Student: The target is the DUF835 domain-containing protein from Candidatus Methanomassiliicoccus intestinalis.

Target sequence: MSGMNKGLFYLFEERVPLRMHQTLRKELGEGRRVLYISKNSPRLLETQLEFEEGLLDARWLSPRPFADCVPPMNLKMFEDVVYEFLQENPDGIIAINGLDVMEMWNSFHPIIDMLSRLRDRINVGNNNMVMSLDPKNFYPPKLEMLESITDEIISSYA

Starting minibinder sequence: MTVKELIIKFYTMFAKRALEIILELLEDGFLSKEQAKKMFDEAMERKIAEALEDFRINAEDYSEEEEKEFEKELKKRVKSARKKL

Predicted structure:
Amino acid sequence: MSGMNKGLFYLFEERVPLRMHQTLRKELGEGRRVLYISKNSPRLLETQLEFEEGLLDARWLSPRPFADCVPPMNLKMFEDVVYEFLQENPDGIIAINGLDVMEMWNSFHPIIDMLSRLRDRINVGNNNMVMSLDPKNFYPPKLEMLESITDEIISSYA
Amino acid sequence: MTVKELIIKFYTMFAKRALEIILELLEDGFLSKEQAKKMFDEAMERKIAEALEDFRINAEDYSEEEEKEFEKELKKRVKSARKKL
């Protein structure tokens, strides 16, 4: 019974995305569809999540010119990919790993503005959005801005 | 650690992570050496501007010379990372 509360944006503060992946594995096992946009390649994600069914849509947050890549400098495409998934999957989950990669090619405020719009969309339905990051990789005032737009923070740090 | 030192630390870490990604694209054949240098330089120009804004907001009672010294130190760190391209 220990699933996520639906309609919420969860932030996992952890060195590697272990707790987020545990949560995703449980939700996938319960039949929820997941769109996972990650700085890690889809091949690595498939082995880490150990999932055999077609419930996981894995996208690579990368400037590489592949069809399964979401370019990290193109926030409009990122947002469009997410909205399309949410429209097609009324109880689906958006998973994100790579805010530090997005920050490489974008100013921080536009990223936060985009995430805030996505959170507003998440909050009115039965979807979830989950993000994993290592807080040690972020300048603390920037991390505080992100935390201010999340619904729940699950921290592996004291 | 001072605000200046903290900002330099995080933006230096950012420069190193950006370099790692760009080197991977270069090794995979998606970028020429010239394209990799251009991509790094454009990203760092944006990040130096962001770091200067963070310094202005979070460092209290700074002088024009302290701001110039901060920018010089940051550019030195970015230039050091760039040499690997």

Every structure and every effect on binding here comes from computation, not experiment.

Is the binder's K47Y mutant predicted to bind more strongly or more weakly than the starting design?

Tutor: More weakly. Lys47, on the binder's second helix, forms a salt bridge with target Glu103, hydrogen-bonds to the target backbone at Glu103 and Asn106, and rests against Glu103 and Met104. The tyrosine mutant cannot be placed reliably, but losing lysine's charge and bonds is a plausible cause.

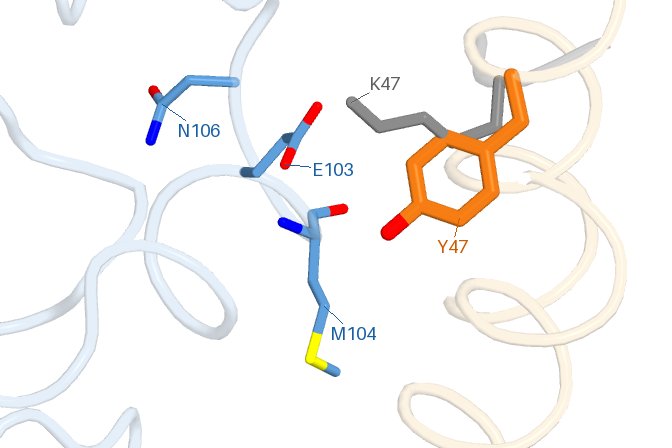
K47Y, with the old side chain in gray, the new one in orange, and target Glu103, Met104 and Asn106 in blue. Throughout, dashed lines are the polar contacts of just the one model drawn; only those that persist from model to model count as bonds in the text.

Student: How would L25D change the binder's engagement with the target?

Tutor: It greatly weakens predicted engagement. Leu25, on the binder's first helix, lies against target Pro63 and Arg64. The mutant's arrangement is uncertain, though the result suggests that this spot needs nonpolar packing more than a negative charge near the arginine.

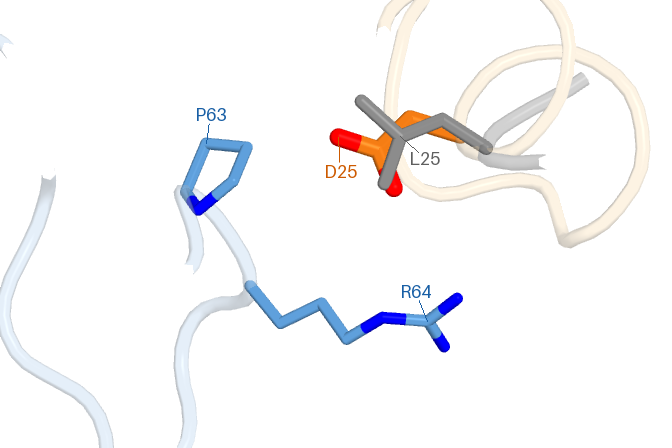
L25D beside target Pro63 and Arg64.

Student: Does I21V raise, lower or preserve binding?

Tutor: It preserves predicted binding, so the starting design remains the running best. On the first helix, Ile21 touches target Val101 and Met104, while the smaller valine touches Met104 and Trp105. Binder Lys47 loses its salt bridge to target Glu103, with no evident net cost.

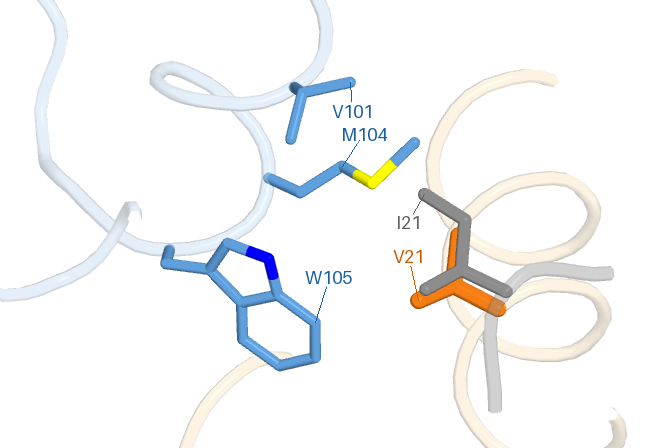
I21V with target Val101, Met104 and Trp105.

Student: Is E50R a stronger or weaker binder than the running best?

Tutor: Much weaker, by prediction. Glu50, on the second helix, sits near the like-charged target Glu103, so reversing its charge might look attractive. However, it also hydrogen-bonds to the backbone of target Phe108, and arginine cannot replace it as an acceptor. That explanation is tentative, since the mutant has no dependable modelled position.

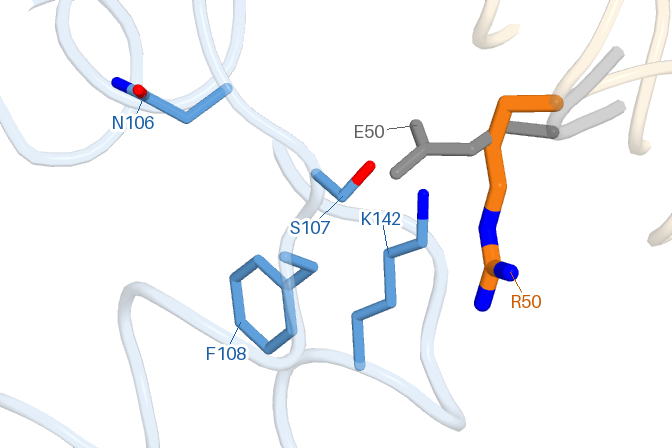
E50R near target Asn106, Ser107, Phe108 and Lys142.

Student: What would E50A do to engagement?

Tutor: It sharply weakens predicted engagement, again without a trustworthy structure. Alanine removes the charge near target Glu103 and adds no bulk, so arginine's size alone cannot explain both results. Glutamate's backbone hydrogen bond probably outweighs any repulsion.

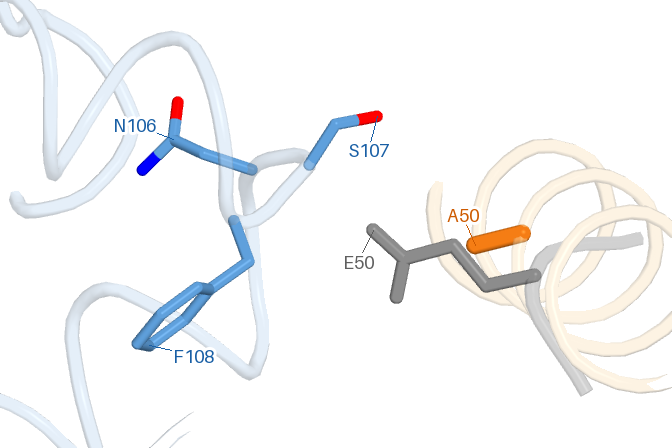
E50A near target Asn106, Ser107 and Phe108.

Student: Is binding raised, lowered or preserved by R46Y?

Tutor: Predicted binding is lowered. Arg46, on the second helix, leans on target Trp105 and hydrogen-bonds to its backbone, whereas tyrosine only grazes Trp105 and Ser107. Binder Phe14 also loses target Met104, and binder Lys47 its salt bridge, so the ring may unsettle neighboring contacts.

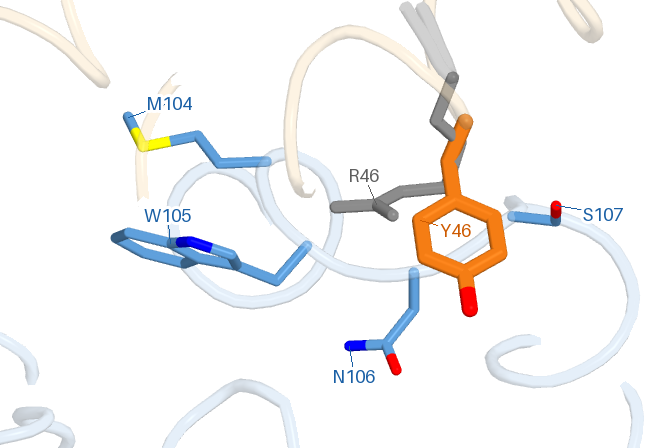
R46Y with target Met104, Trp105, Asn106 and Ser107.

Student: Does F14L make a stronger or weaker binder?

Tutor: A stronger one in the predictions, and it becomes the running best. On the first helix, Phe14 contacts target Glu103 and Met104, while leucine keeps only Glu103. Binder Arg17 now reaches target Met104, and binder Glu50 bonds to target Ser107 and no longer sits close to Glu103. The smaller side chain may let its neighbors settle better, although binder Arg46 loses its packing against target Trp105 and binder Lys47 its salt bridge.

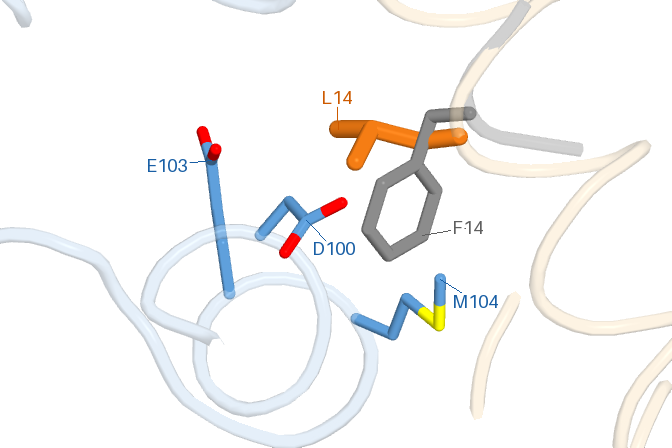
F14L beside target Asp100, Glu103 and Met104.

Student: How does L14M then affect engagement?

Tutor: It strengthens modelled engagement, and Met14 is carried forward. Both leucine and methionine rest against target Glu103, so the contacts do not explain the gain. A flexible, unbranched chain may simply fit more comfortably.

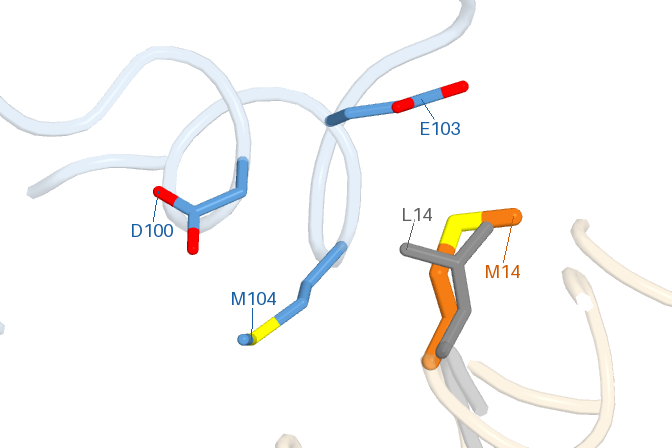
L14M beside target Asp100, Glu103 and Met104.

Student: Does D28Y raise, lower or preserve binding?

Tutor: It preserves computed binding, and Asp28 stays. This first-helix aspartate forms a salt bridge with target Arg64, while tyrosine finds no lasting partner. The bridge seems dispensable, though shifts elsewhere could compensate: binder Glu50 trades its bond to target Ser107 for a salt bridge with Lys142.

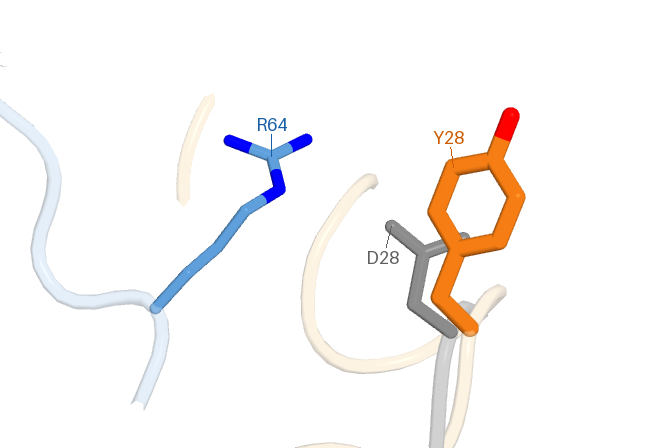
D28Y near target Arg64.

Student: Is I21L stronger or weaker than the running best?

Tutor: Neither, it is predicted to be about on par, and is not kept. In the running best, Ile21 touches target Pro63 and Met104, whereas leucine touches Trp105. Together with valine, this suggests that several aliphatic shapes suit this nonpolar patch.

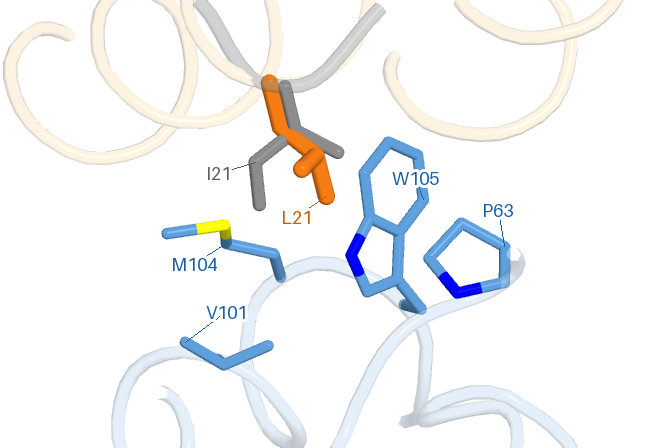
I21L among target Pro63, Val101, Met104 and Trp105.

Student: How would L6F change engagement?

Tutor: It is predicted to weaken it greatly. Leu6, on the first helix, sits against target Tyr139. Phenylalanine keeps that contact and adds Pro140, but binder Phe10 loses target Asn137 and Pro140, and binder Met13 loses Asn137 too. The larger ring appears to gain its contact at its neighbors' expense.

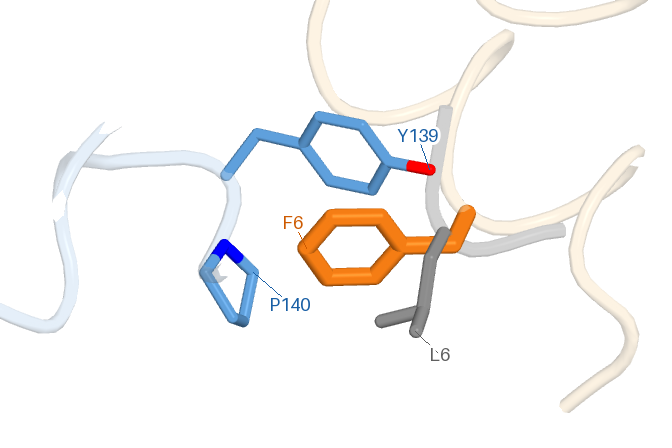
L6F with target Tyr139 and Pro140.

Student: Would D54W raise, lower or preserve binding?

Tutor: It is expected to preserve it, so Asp54 stays. On the second helix, the aspartate touches target Tyr139 and forms a salt bridge with Lys142. Tryptophan spreads over target Tyr139, Pro141, Lys142 and Met145, but gives up the bridge, and binder Asn58 loses its packing against that tyrosine. Gains and losses may cancel.

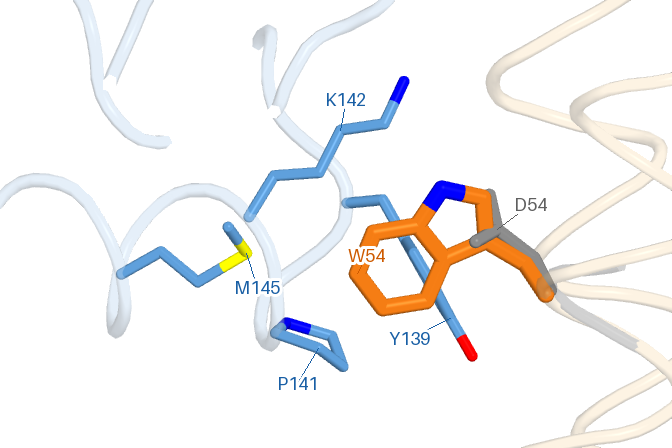
D54W with target Tyr139, Pro141, Lys142 and Met145.

Student: Is the A18S mutant a stronger or weaker binder?

Tutor: Far weaker, as modelled. Ala18, on the first helix, nestles against target Trp105, while serine merely brushes Met104. A hydroxyl is probably costly to bury on this nonpolar surface, and new polar contacts from binder Arg46 and Glu50 do not rescue the mutant.

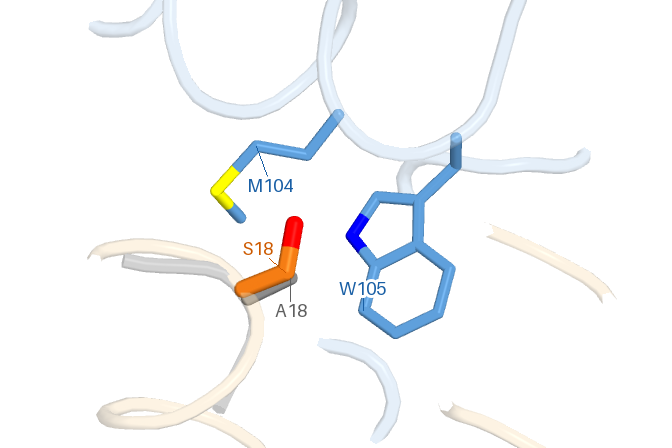
A18S beside target Met104 and Trp105.

Student: What does Y11D do to engagement?

Tutor: It weakens predicted engagement. Tyr11, on the first helix, hydrogen-bonds to target Lys142. Aspartate could in principle pair with that lysine, but it holds no consistent contact, probably because it is too short. Binder Lys47 and Asn58 also lose packing contacts.

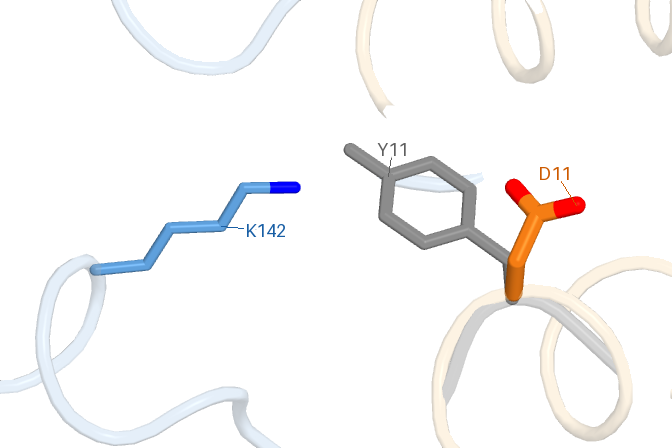
Y11D near target Lys142.

Student: Does L25A raise, lower or preserve binding?

Tutor: It lowers predicted binding substantially. Alanine hardly reaches target Pro63 and Arg64, where leucine packs, and binder Glu24 loses its salt bridge to that arginine. Since aspartate also fares badly here, the position seems to need nonpolar bulk.

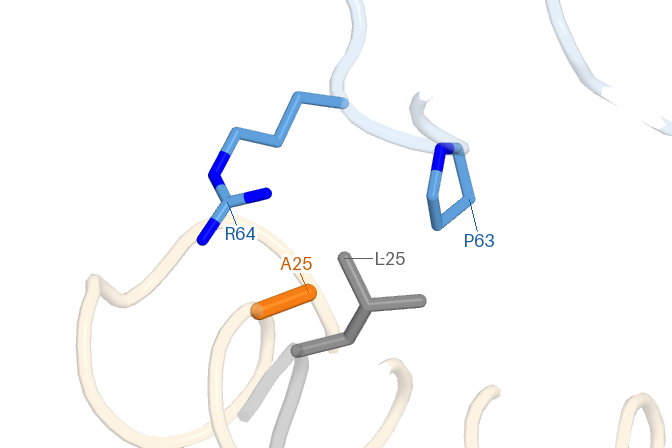
L25A beside target Pro63 and Arg64.

Student: Is N58D stronger or weaker than the running best?

Tutor: Stronger by prediction, and it becomes the running best. At this second-helix position, both side chains touch and hydrogen-bond to target Tyr139. Elsewhere, binder Ile21 loses target Pro63 and binder Glu24 its salt bridge, so the contacts offer no clear explanation. A carboxylate may accept a better hydrogen bond from the tyrosine.

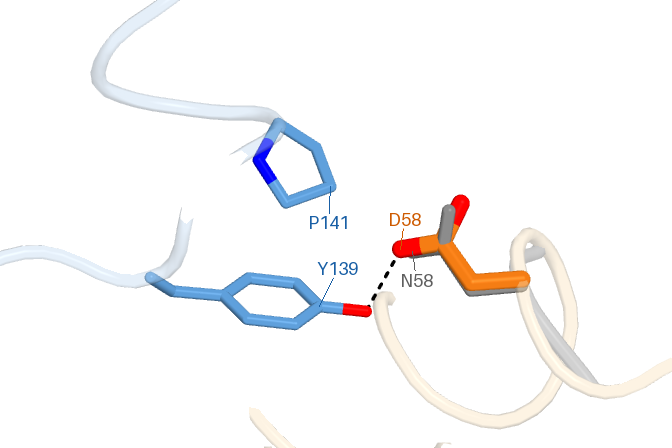
N58D near target Tyr139 and Pro141.

Student: How would I7F change engagement?

Tutor: It greatly weakens computed engagement. Ile7, on the first helix, lies against target Tyr139, as does phenylalanine. Some contacts appear elsewhere, but binder Phe10, Ile21 and Asp54 lose their packing with target Pro140, Trp105 and Tyr139, respectively. As at position 6, extra bulk may shift how the binder sits.

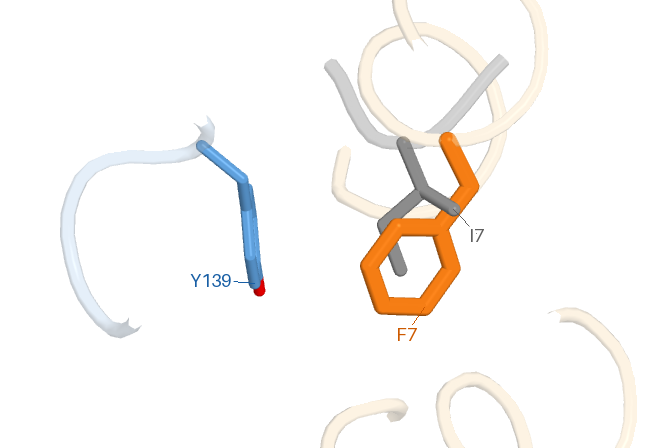
I7F beside target Tyr139.

Student: Does A18V raise, lower or preserve binding?

Tutor: It preserves predicted binding, and Ala18 stays. Valine keeps alanine's contact with target Trp105 and adds Met104. Since a larger side chain fits, serine's problem is more likely polarity than size.

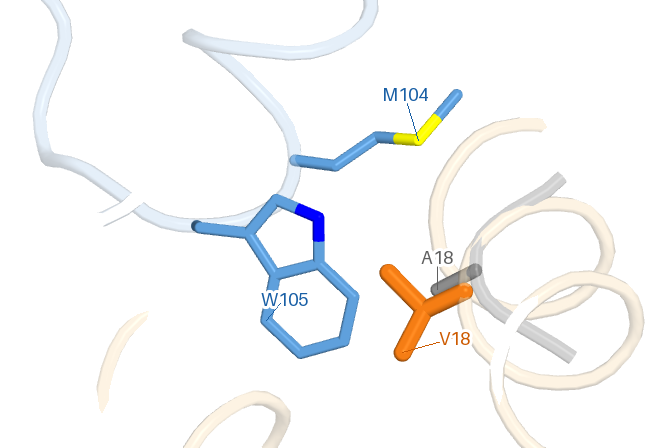
A18V beside target Met104 and Trp105.

Student: Which design is best overall?

Tutor: The one carrying F14M, reached by way of leucine, and N58D. It is predicted to bind far better than the starting design, and its interface is modelled with confidence.

Its sequence is: MTVKELIIKFYTMMAKRALEIILELLEDGFLSKEQAKKMFDEAMERKIAEALEDFRIDAEDYSEEEEKEFEKELKKRVKSARKKL

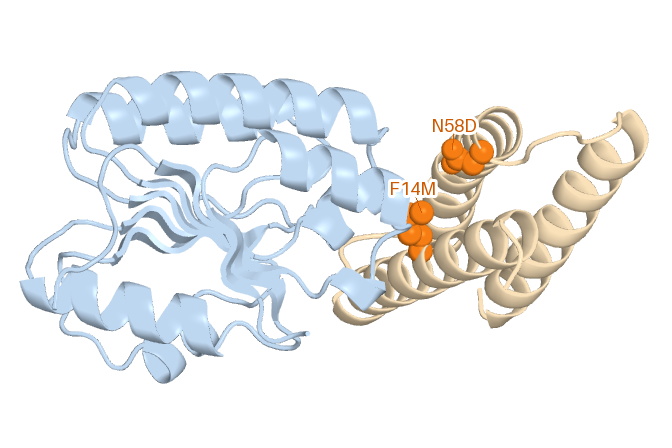
The final complex, with the target pale blue, the binder pale orange, and the side chains changed by F14M and N58D as orange spheres.

Student: What does this target want from a binder?

Tutor: The predictions favor well-sized nonpolar side chains along the first helix. Binder Leu6, Ile7 and Phe10 gather around target Tyr139, binder Ala18 and Ile21 cover the patch at target Trp105, and binder Leu25 meets target Pro63 and Arg64. Position 14 prefers methionine to leucine, and leucine to phenylalanine. Position 18 tolerates valine, and position 21 valine or leucine.

They also favor particular polar partners: binder Lys47 and Glu50 bonding to the target backbone, binder Tyr11 reaching target Lys142, and binder Asp58 bonding to target Tyr139. Binder positions 28 and 54 accept the aromatic replacements tried, without predicted gain.

The predictions argue against phenylalanine at binder position 6 or 7, serine at 18, a short side chain at 25, aspartate at 11, tyrosine at 46 or 47, and replacing Glu50 merely because a like charge sits nearby.